A surface that mixes greasy side chains, charges of both signs and exposed backbone poses an awkward chemical problem. A binder must cover the nonpolar parts while giving a partner to the polar groups it strips of water. The site considered here, on the ATP-dependent DNA ligase of Citreimonas salinaria, was such a surface, and the binder was an antibody Fv.

The target sequence was: MAKSLALTYQPGKRAMLKYKVWKTADCVLGGIYHKKGTRSLDFLLLGLYDGEGLLHYVGRARIPTGGEAMGGILEQLAGEGGFTGRRPGSKDRWSGAERDYVPLRPLIVAEVSTELVSADFMRHGARVLRIRQDKNPDDCSIDQIR

The starting heavy and light chains were: VH: EVQLQQSGPVLVKPGASVKISCKASGYTFTKYQMHWVRQSNGKSLEWIGRILPKKGLTSYKHNFKDKASLTVDKSSSTAYMELHSLTSEDSAVYYCARNGFDYWGQGTTLTVSS VL: QAVVTQESALTTSPGETVTLTCRSSTGAISGRNDVNWVQEKPDHLFTGLIAGTTDRLPGVPARFSGSLIGDKAALTITGAQTEDEAIYFCALFPVLPPVFGGGTKLTVL

Folding the sequences together gives this model.
Amino acid sequence: MAKSLALTYQPGKRAMLKYKVWKTADCVLGGIYHKKGTRSLDFLLLGLYDGEGLLHYVGRARIPTGGEAMGGILEQLAGEGGFTGRRPGSKDRWSGAERDYVPLRPLIVAEVSTELVSADFMRHGARVLRIRQDKNPDDCSIDQIR
Amino acid sequence: EVQLQQSGPVLVKPGASVKISCKASGYTFTKYQMHWVRQSNGKSLEWIGRILPKKGLTSYKHNFKDKASLTVDKSSSTAYMELHSLTSEDSAVYYCARNGFDYWGQGTTLTVSS
Amino acid sequence: QAVVTQESALTTSPGETVTLTCRSSTGAISGRNDVNWVQEKPDHLFTGLIAGTTDRLPGVPARFSGSLIGDKAALTITGAQTEDEAIYFCALFPVLPPVFGGGTKLTVL
């Protein structure tokens, strides 16, 4: 990416002024959020395995444009046992059922890009690049973002 | 030298169950998904389901959810597919295939005849 | 449910370039969804050629390549050989389940 004076004349592009560094990671889909009051898919909830085999919630990705059919397919994969480590809304939602998300069985891998990771979490969310069929979900290690 | 060696041909009567094996060699069994596919009467290939061997997690095509049961034995690097309540419509050649569909077993012919 | 369509048959000659296509009834095939290509030779001998739409599998001859062309996935054989006479299947992964095409019988004369 060219370092240009556009950094000084594009105030709405503060991320470019901070020299964005995009990372890619192969993540397991551990859950989905629907848009409020609908059955429309809003976010994919991303997981990565630690060395103990726990699947941790590490970020979310908005559905790519044209991906509406994906929601119906993913709902058919709903089931218990998605995230087994850190979960969506962990502090206020540790007491039981997570009120807003549909857990998915950890069967699907998405390759995503993200720009900022801290404390094993994609702070600015992620963007789905593709759904990978050549990657084993069990091999999606949290080391990819560390 | 990846190899997937399937069990031999099977002839059974309607209503029976059968278990087809797929013994893997030449790679780390738990690092790859195992898929099951069938081919009937020279028709297109039909995906049945897959299993993730490390934890035994399965997914099935909807019409096979009650027809097929996928398991593995990690100690012998063997995947299994059990087919239930067989009818003549289930007569086909059944294959195991590693994820990516890169390596395939030699096929197991199943004949269901009254 | 998606229907995946392939040419039923194609004929080529040794040394020629031939392209097989794979089309989805649900719309253009995008880079977000994997397409795999598999070769079937006589006596039910199945071998993978391409995974992830473009990735040639280990041991596959360099004359085989996968791509997206317009709305379709494509398998191109550059410099076809007589041993390439086979049936070729594509498999489209929308998420799950994968959907196989009907197969293309390639004749090399």

All structures and binding outcomes below were predicted by computer rather than measured. Residues are numbered sequentially along each chain, not by an antibody convention. Each design was built on and compared with the parent, meaning the best design up to that point.

The first design had glutamate in place of light-chain Gly52, in CDR-L2, and computed binding went down sharply. The glycine had only grazed the target's Arg130. An acid might seem a natural partner for arginine, but no reliable complex was predicted, leaving the cause unclear.

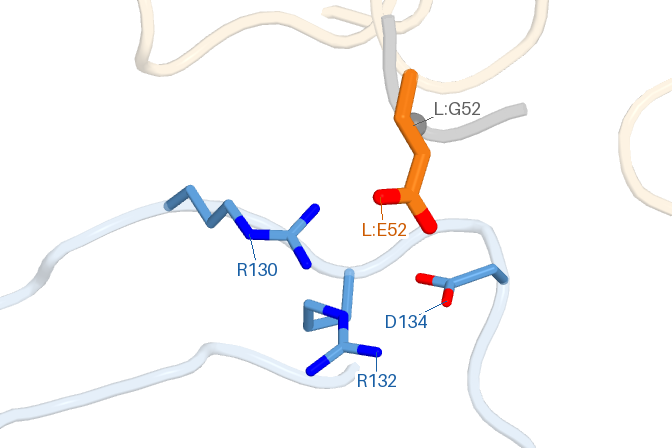
Glutamate in place of light-chain Gly52 near target Arg130, Arg132 and Asp134, with the old residue gray, the new one orange and target residues blue. Throughout, dashed lines are the polar contacts of just the one model drawn; the text goes by what most predictions agree on, which may be fewer bonds.

Glutamate in place of light-chain Asp34, in CDR-L1, sent computed binding far down. The aspartate had formed a salt bridge with target Arg130 and a hydrogen bond to the Gln133 backbone, despite the like charge of Asp134 nearby. The replacement gave no dependable model; perhaps one extra methylene was too much for this closely fitted arrangement.

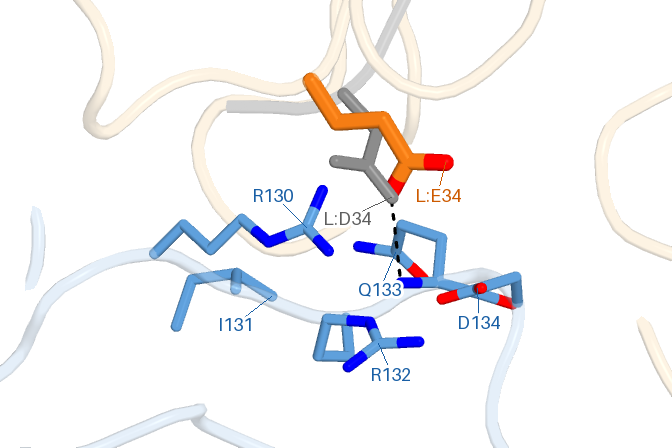
Glutamate in place of light-chain Asp34, with target Arg130, Gln133 and Asp134.

With alanine in place of heavy-chain Leu52, in CDR-H2, computed binding went down. Leucine had rested against target Pro137, whereas alanine merely brushed Leu107. Neighboring contacts with target Asn136 and Asp138 also disappeared. New hydrogen bonds elsewhere apparently could not make up for the lost cover.

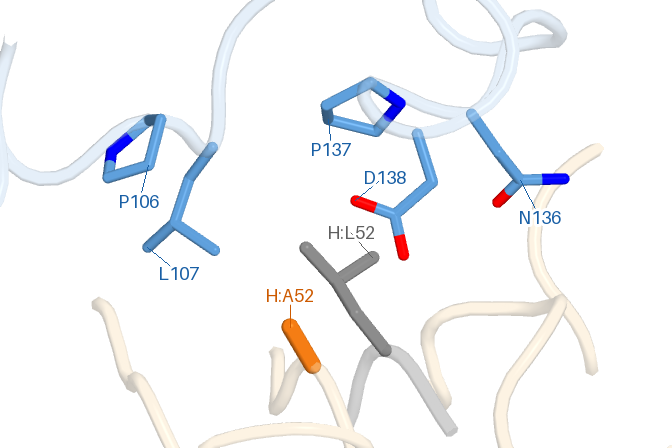
Alanine in place of heavy-chain Leu52, with target Leu107 and Pro137.

Phenylalanine in place of light-chain Arg32, in CDR-L1, lowered computed binding. Arginine had lain against target Pro64 and hydrogen-bonded to the Thr65 backbone. The ring touched more of the target, including Ile63, Met70, Val128 and Ile131, but could not make that bond, and the salt bridge from light-chain Asp34 to target Arg130 was lost. Wider nonpolar contact seemed insufficient by itself.

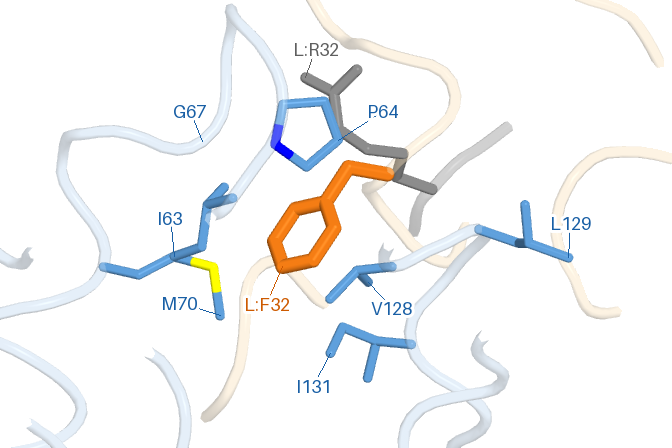
Phenylalanine in place of light-chain Arg32, with target Pro64, Met70 and Ile131.

Valine in place of light-chain Phe93, in CDR-L3, brought computed binding down steeply. The ring had lain against target Gln133. A short, branched side chain may have been unable to fill that space, although no credible complex emerged to show this.

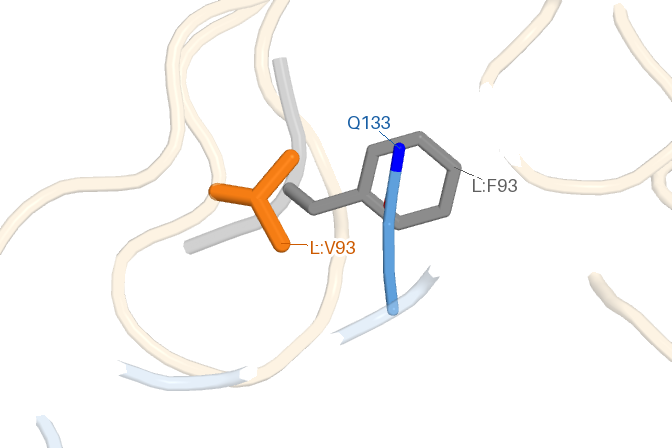
Valine in place of light-chain Phe93, with target Gln133.

When tyrosine was put in place of light-chain Arg32, computed binding went up, and this design became the parent. Like phenylalanine, tyrosine covered target Pro64, Gly67, Met70 and Ile131. It also exchanged arginine's bond to Thr65 for one to the target's Gly66 backbone, while light-chain Asp55 gained a salt bridge to target Arg130. The comparison suggested that a ring suited this patch when it carried a polar tip.

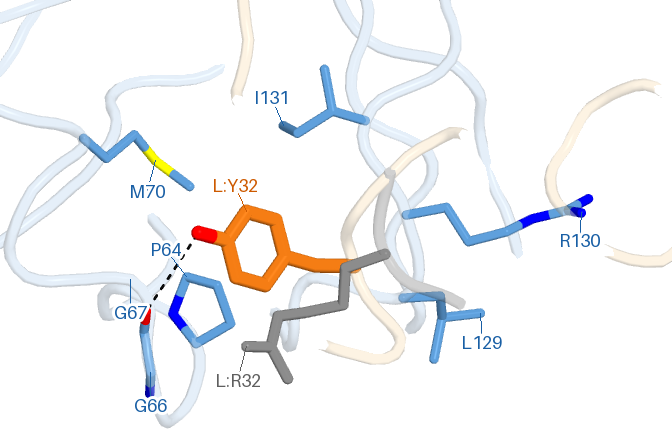
Tyrosine in place of light-chain Arg32, with target Gly66, Met70 and Ile131.

The next design combined arginine in place of heavy-chain Lys55, in CDR-H2, with proline in place of heavy-chain Gly100, in CDR-H3. Computed binding went up, and both were carried forward. Lysine had simply touched target Asp138; arginine formed a salt bridge with it and also reached Tyr49. Proline settled against target Asp134, which glycine had scarcely met, and heavy-chain Asn99 gained a bond to the target's Gln133 backbone. Better charge pairing or a stiffer loop could have helped, but their effects could not be separated.

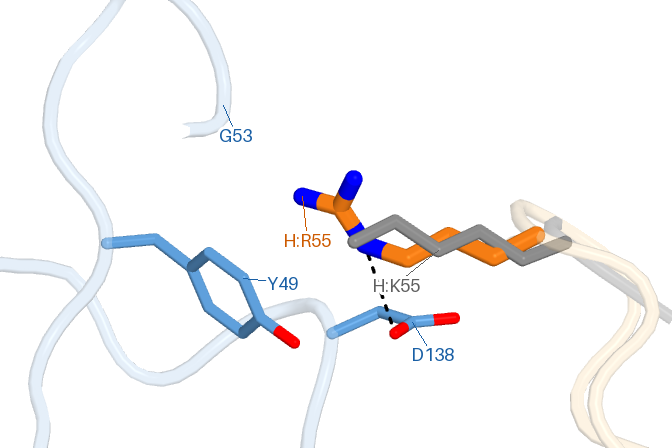
Arginine in place of heavy-chain Lys55, with target Tyr49 and Asp138.

Glutamate in place of heavy-chain Thr58, in CDR-H2, left computed binding about level, so the parent stayed. Both residues bonded to target Arg105 through their own backbone, and the added charge formed no salt bridge.

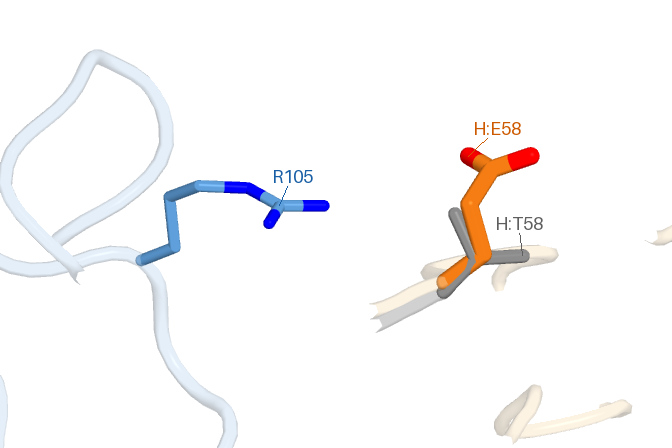
Glutamate in place of heavy-chain Thr58, with target Arg105.

Glutamine in place of heavy-chain Thr30, in CDR-H1, together with valine in place of heavy-chain Thr58, left computed binding essentially unchanged, and neither was kept. Their backbone bonds to target Asn136 and Arg105, respectively, persisted. Main-chain contacts probably explained the tolerance, since they need no particular side chain.

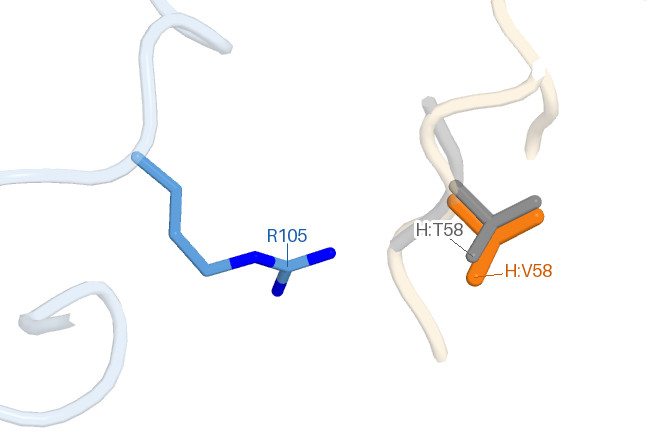
Valine in place of heavy-chain Thr58, with target Arg105.

With asparagine in place of light-chain Phe93, computed binding fell. Asparagine still touched target Gln133 and added a backbone hydrogen bond to it. However, light-chain Tyr32 lost its packing on target Gly67 and Met70 and its backbone bond with Ile131. The phenyl ring may therefore have helped to position the neighboring loop.

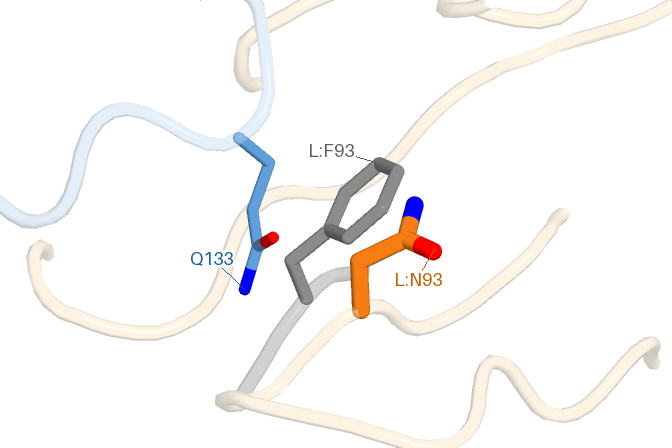
Asparagine in place of light-chain Phe93, with target Gln133.

Phenylalanine in place of light-chain Val95, in CDR-L3, drove computed binding far down. Valine had fitted against target Met70, Ile73 and Ile108, and the ring added Leu74 and Ile131. Yet light-chain Tyr32 and heavy-chain Asn99 lost their bonds to the target backbone. The extra bulk plausibly dislodged the surrounding loops.

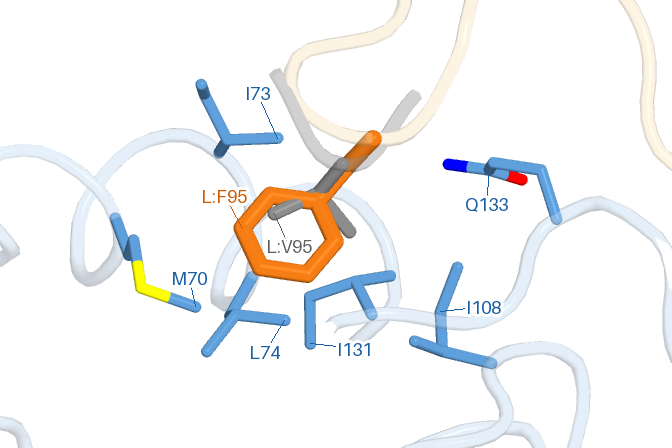
Phenylalanine in place of light-chain Val95, with target Met70, Ile73, Leu74 and Ile108.

Computed binding went down with leucine in place of light-chain Phe93. Leucine kept contact with target Gln133 and gained a backbone bond to it, but light-chain Tyr32 and Asp34 lost their bonds to the backbone of target Ile131 and Gln133. Hydrophobicity alone did not appear to substitute for the flat ring.

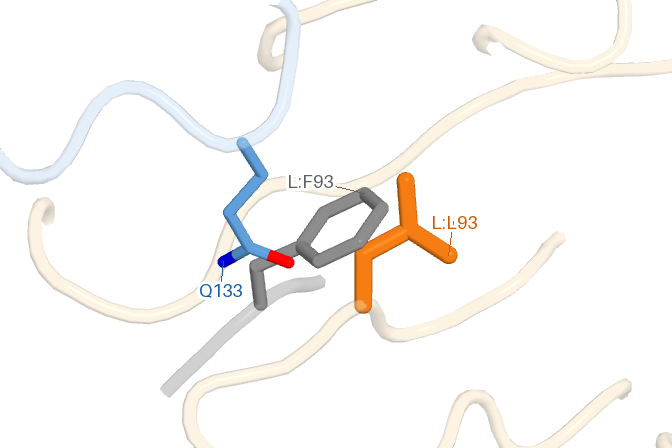
Leucine in place of light-chain Phe93, with target Gln133.

Phenylalanine in place of light-chain Tyr32, combined with leucine in place of light-chain Phe93, lowered computed binding. Without its hydroxyl, the ring at 32 touched target Val128 but lost Gly66, Gly67 and the backbone bond with Ile131. Leucine met target Gln133 as before. Because leucine alone had already caused a decline, the hydroxyl's share remained uncertain.

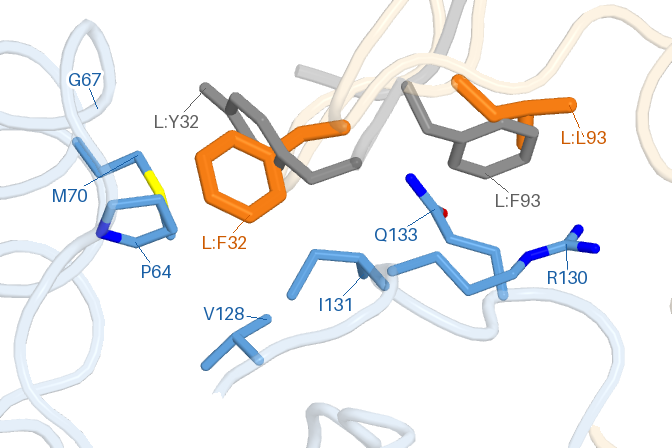
Phenylalanine in place of light-chain Tyr32 and leucine in place of light-chain Phe93, with target Met70, Ile131 and Gln133.

Isoleucine in place of heavy-chain Gln33, in CDR-H1, raised computed binding and gave a new parent. A hydrogen bond to the target's Lys135 backbone gave way to packing against Asn136, and light-chain Asp34 regained its salt bridge with target Arg130. Heavy-chain Asn99 and Pro100 lost their contacts with target Asp134, and light-chain Tyr32 its backbone bond with Ile131. Snug packing may have outweighed these losses, though the contacts did not settle the matter.

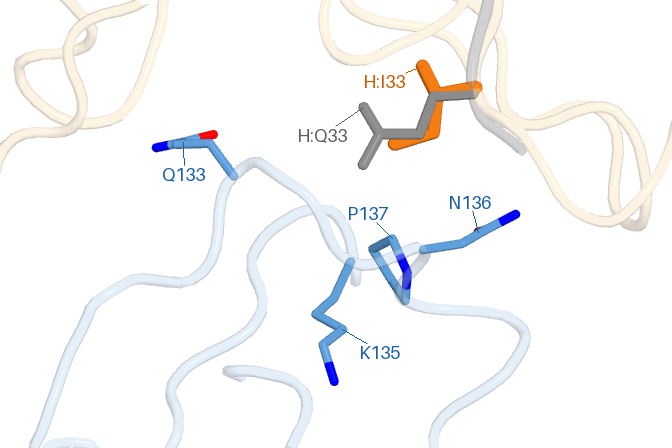
Isoleucine in place of heavy-chain Gln33, with target Lys135 and Asn136.

Asparagine in place of heavy-chain Leu57, in CDR-H2, was paired with lysine in place of light-chain Val95, and computed binding dropped sharply. Leucine had covered target Pro106 and Leu107, while valine had packed against Ile73 and Ile108 and bonded through its backbone to Gln133. Both replacements made only glancing contact. Polar groups probably suited these greasy patches poorly, but neither replacement was tested alone.

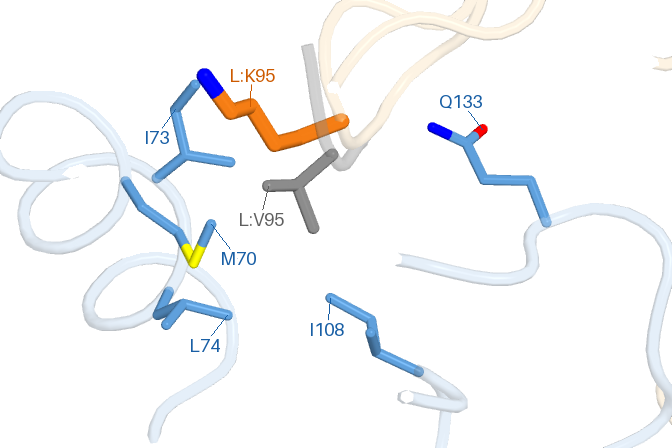
Lysine in place of light-chain Val95, with target Ile73, Ile108 and Gln133.

With glutamate in place of light-chain Phe93, computed binding went down a long way. Contact with target Gln133 survived, so the contacts offered little explanation. Losing the ring and adding charge near light-chain Asp34 and target Asp134 may both have been costly.

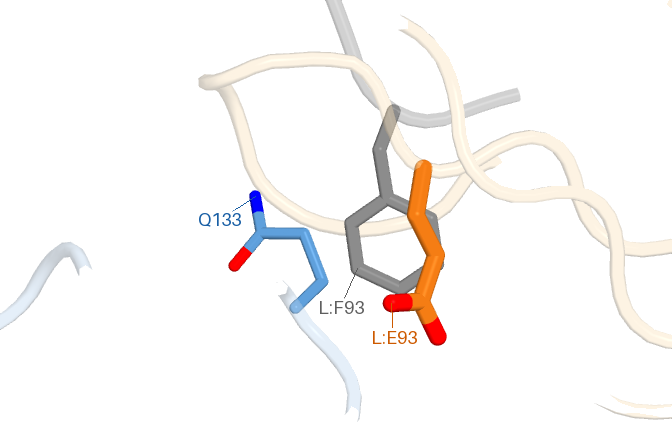
Glutamate in place of light-chain Phe93, with target Gln133.

Arginine in place of heavy-chain Ser59, in CDR-H2, with methionine in place of light-chain Leu96, in CDR-L3, produced a large fall in computed binding. Serine had lain at the edge of target Arg105 and Leu107, and leucine against Ile108. Crowding or repulsion near Arg105 was conceivable, but without a trustworthy complex neither replacement could be singled out.

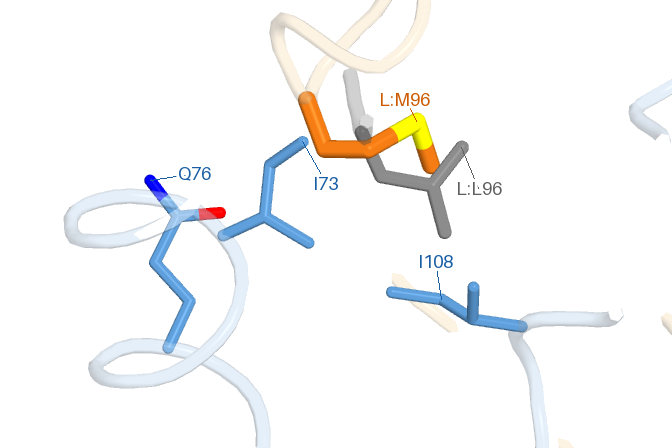
Methionine in place of light-chain Leu96, with target Ile73, Gln76 and Ile108.

The best design overall carried light-chain Tyr32 and heavy-chain Ile33, Arg55 and Pro100. Its computed binding was far above that of the starting antibody, and its interface was predicted with confidence.

Its sequences were: VH: EVQLQQSGPVLVKPGASVKISCKASGYTFTKYIMHWVRQSNGKSLEWIGRILPKRGLTSYKHNFKDKASLTVDKSSSTAYMELHSLTSEDSAVYYCARNPFDYWGQGTTLTVSS VL: QAVVTQESALTTSPGETVTLTCRSSTGAISGYNDVNWVQEKPDHLFTGLIAGTTDRLPGVPARFSGSLIGDKAALTITGAQTEDEAIYFCALFPVLPPVFGGGTKLTVL

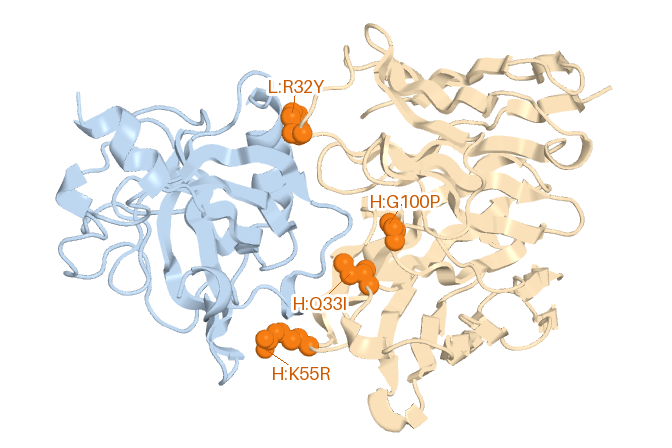
The whole final complex, with the target pale blue, the binder pale orange and side chains that differ from the start as orange spheres.

On the light chain, the predictions favored tyrosine at 32 over target Gly67, Met70 and Ile131, a short acid at 34 facing Arg130, and phenylalanine at 93 against Gln133. Compact aliphatic residues at 95 and 96 suited the target's Ile73 and Ile108 patch. On the heavy chain, they favored aliphatic side chains at 33, 52 and 57 along target Asn136, Pro137, Pro106 and Leu107. Arginine at 55, facing target Asp138, and proline at 100 were supported only as a pair. Heavy-chain positions 30 and 58 bonded through backbone and tolerated the replacements tried.

The predictions argued against shrinking heavy-chain Leu52 and, on the light chain, against glutamate at 34 or 52, a bulky ring at 95, or giving up the ring at 93. Added contact tended to be favored only when the surrounding network of polar bonds largely survived.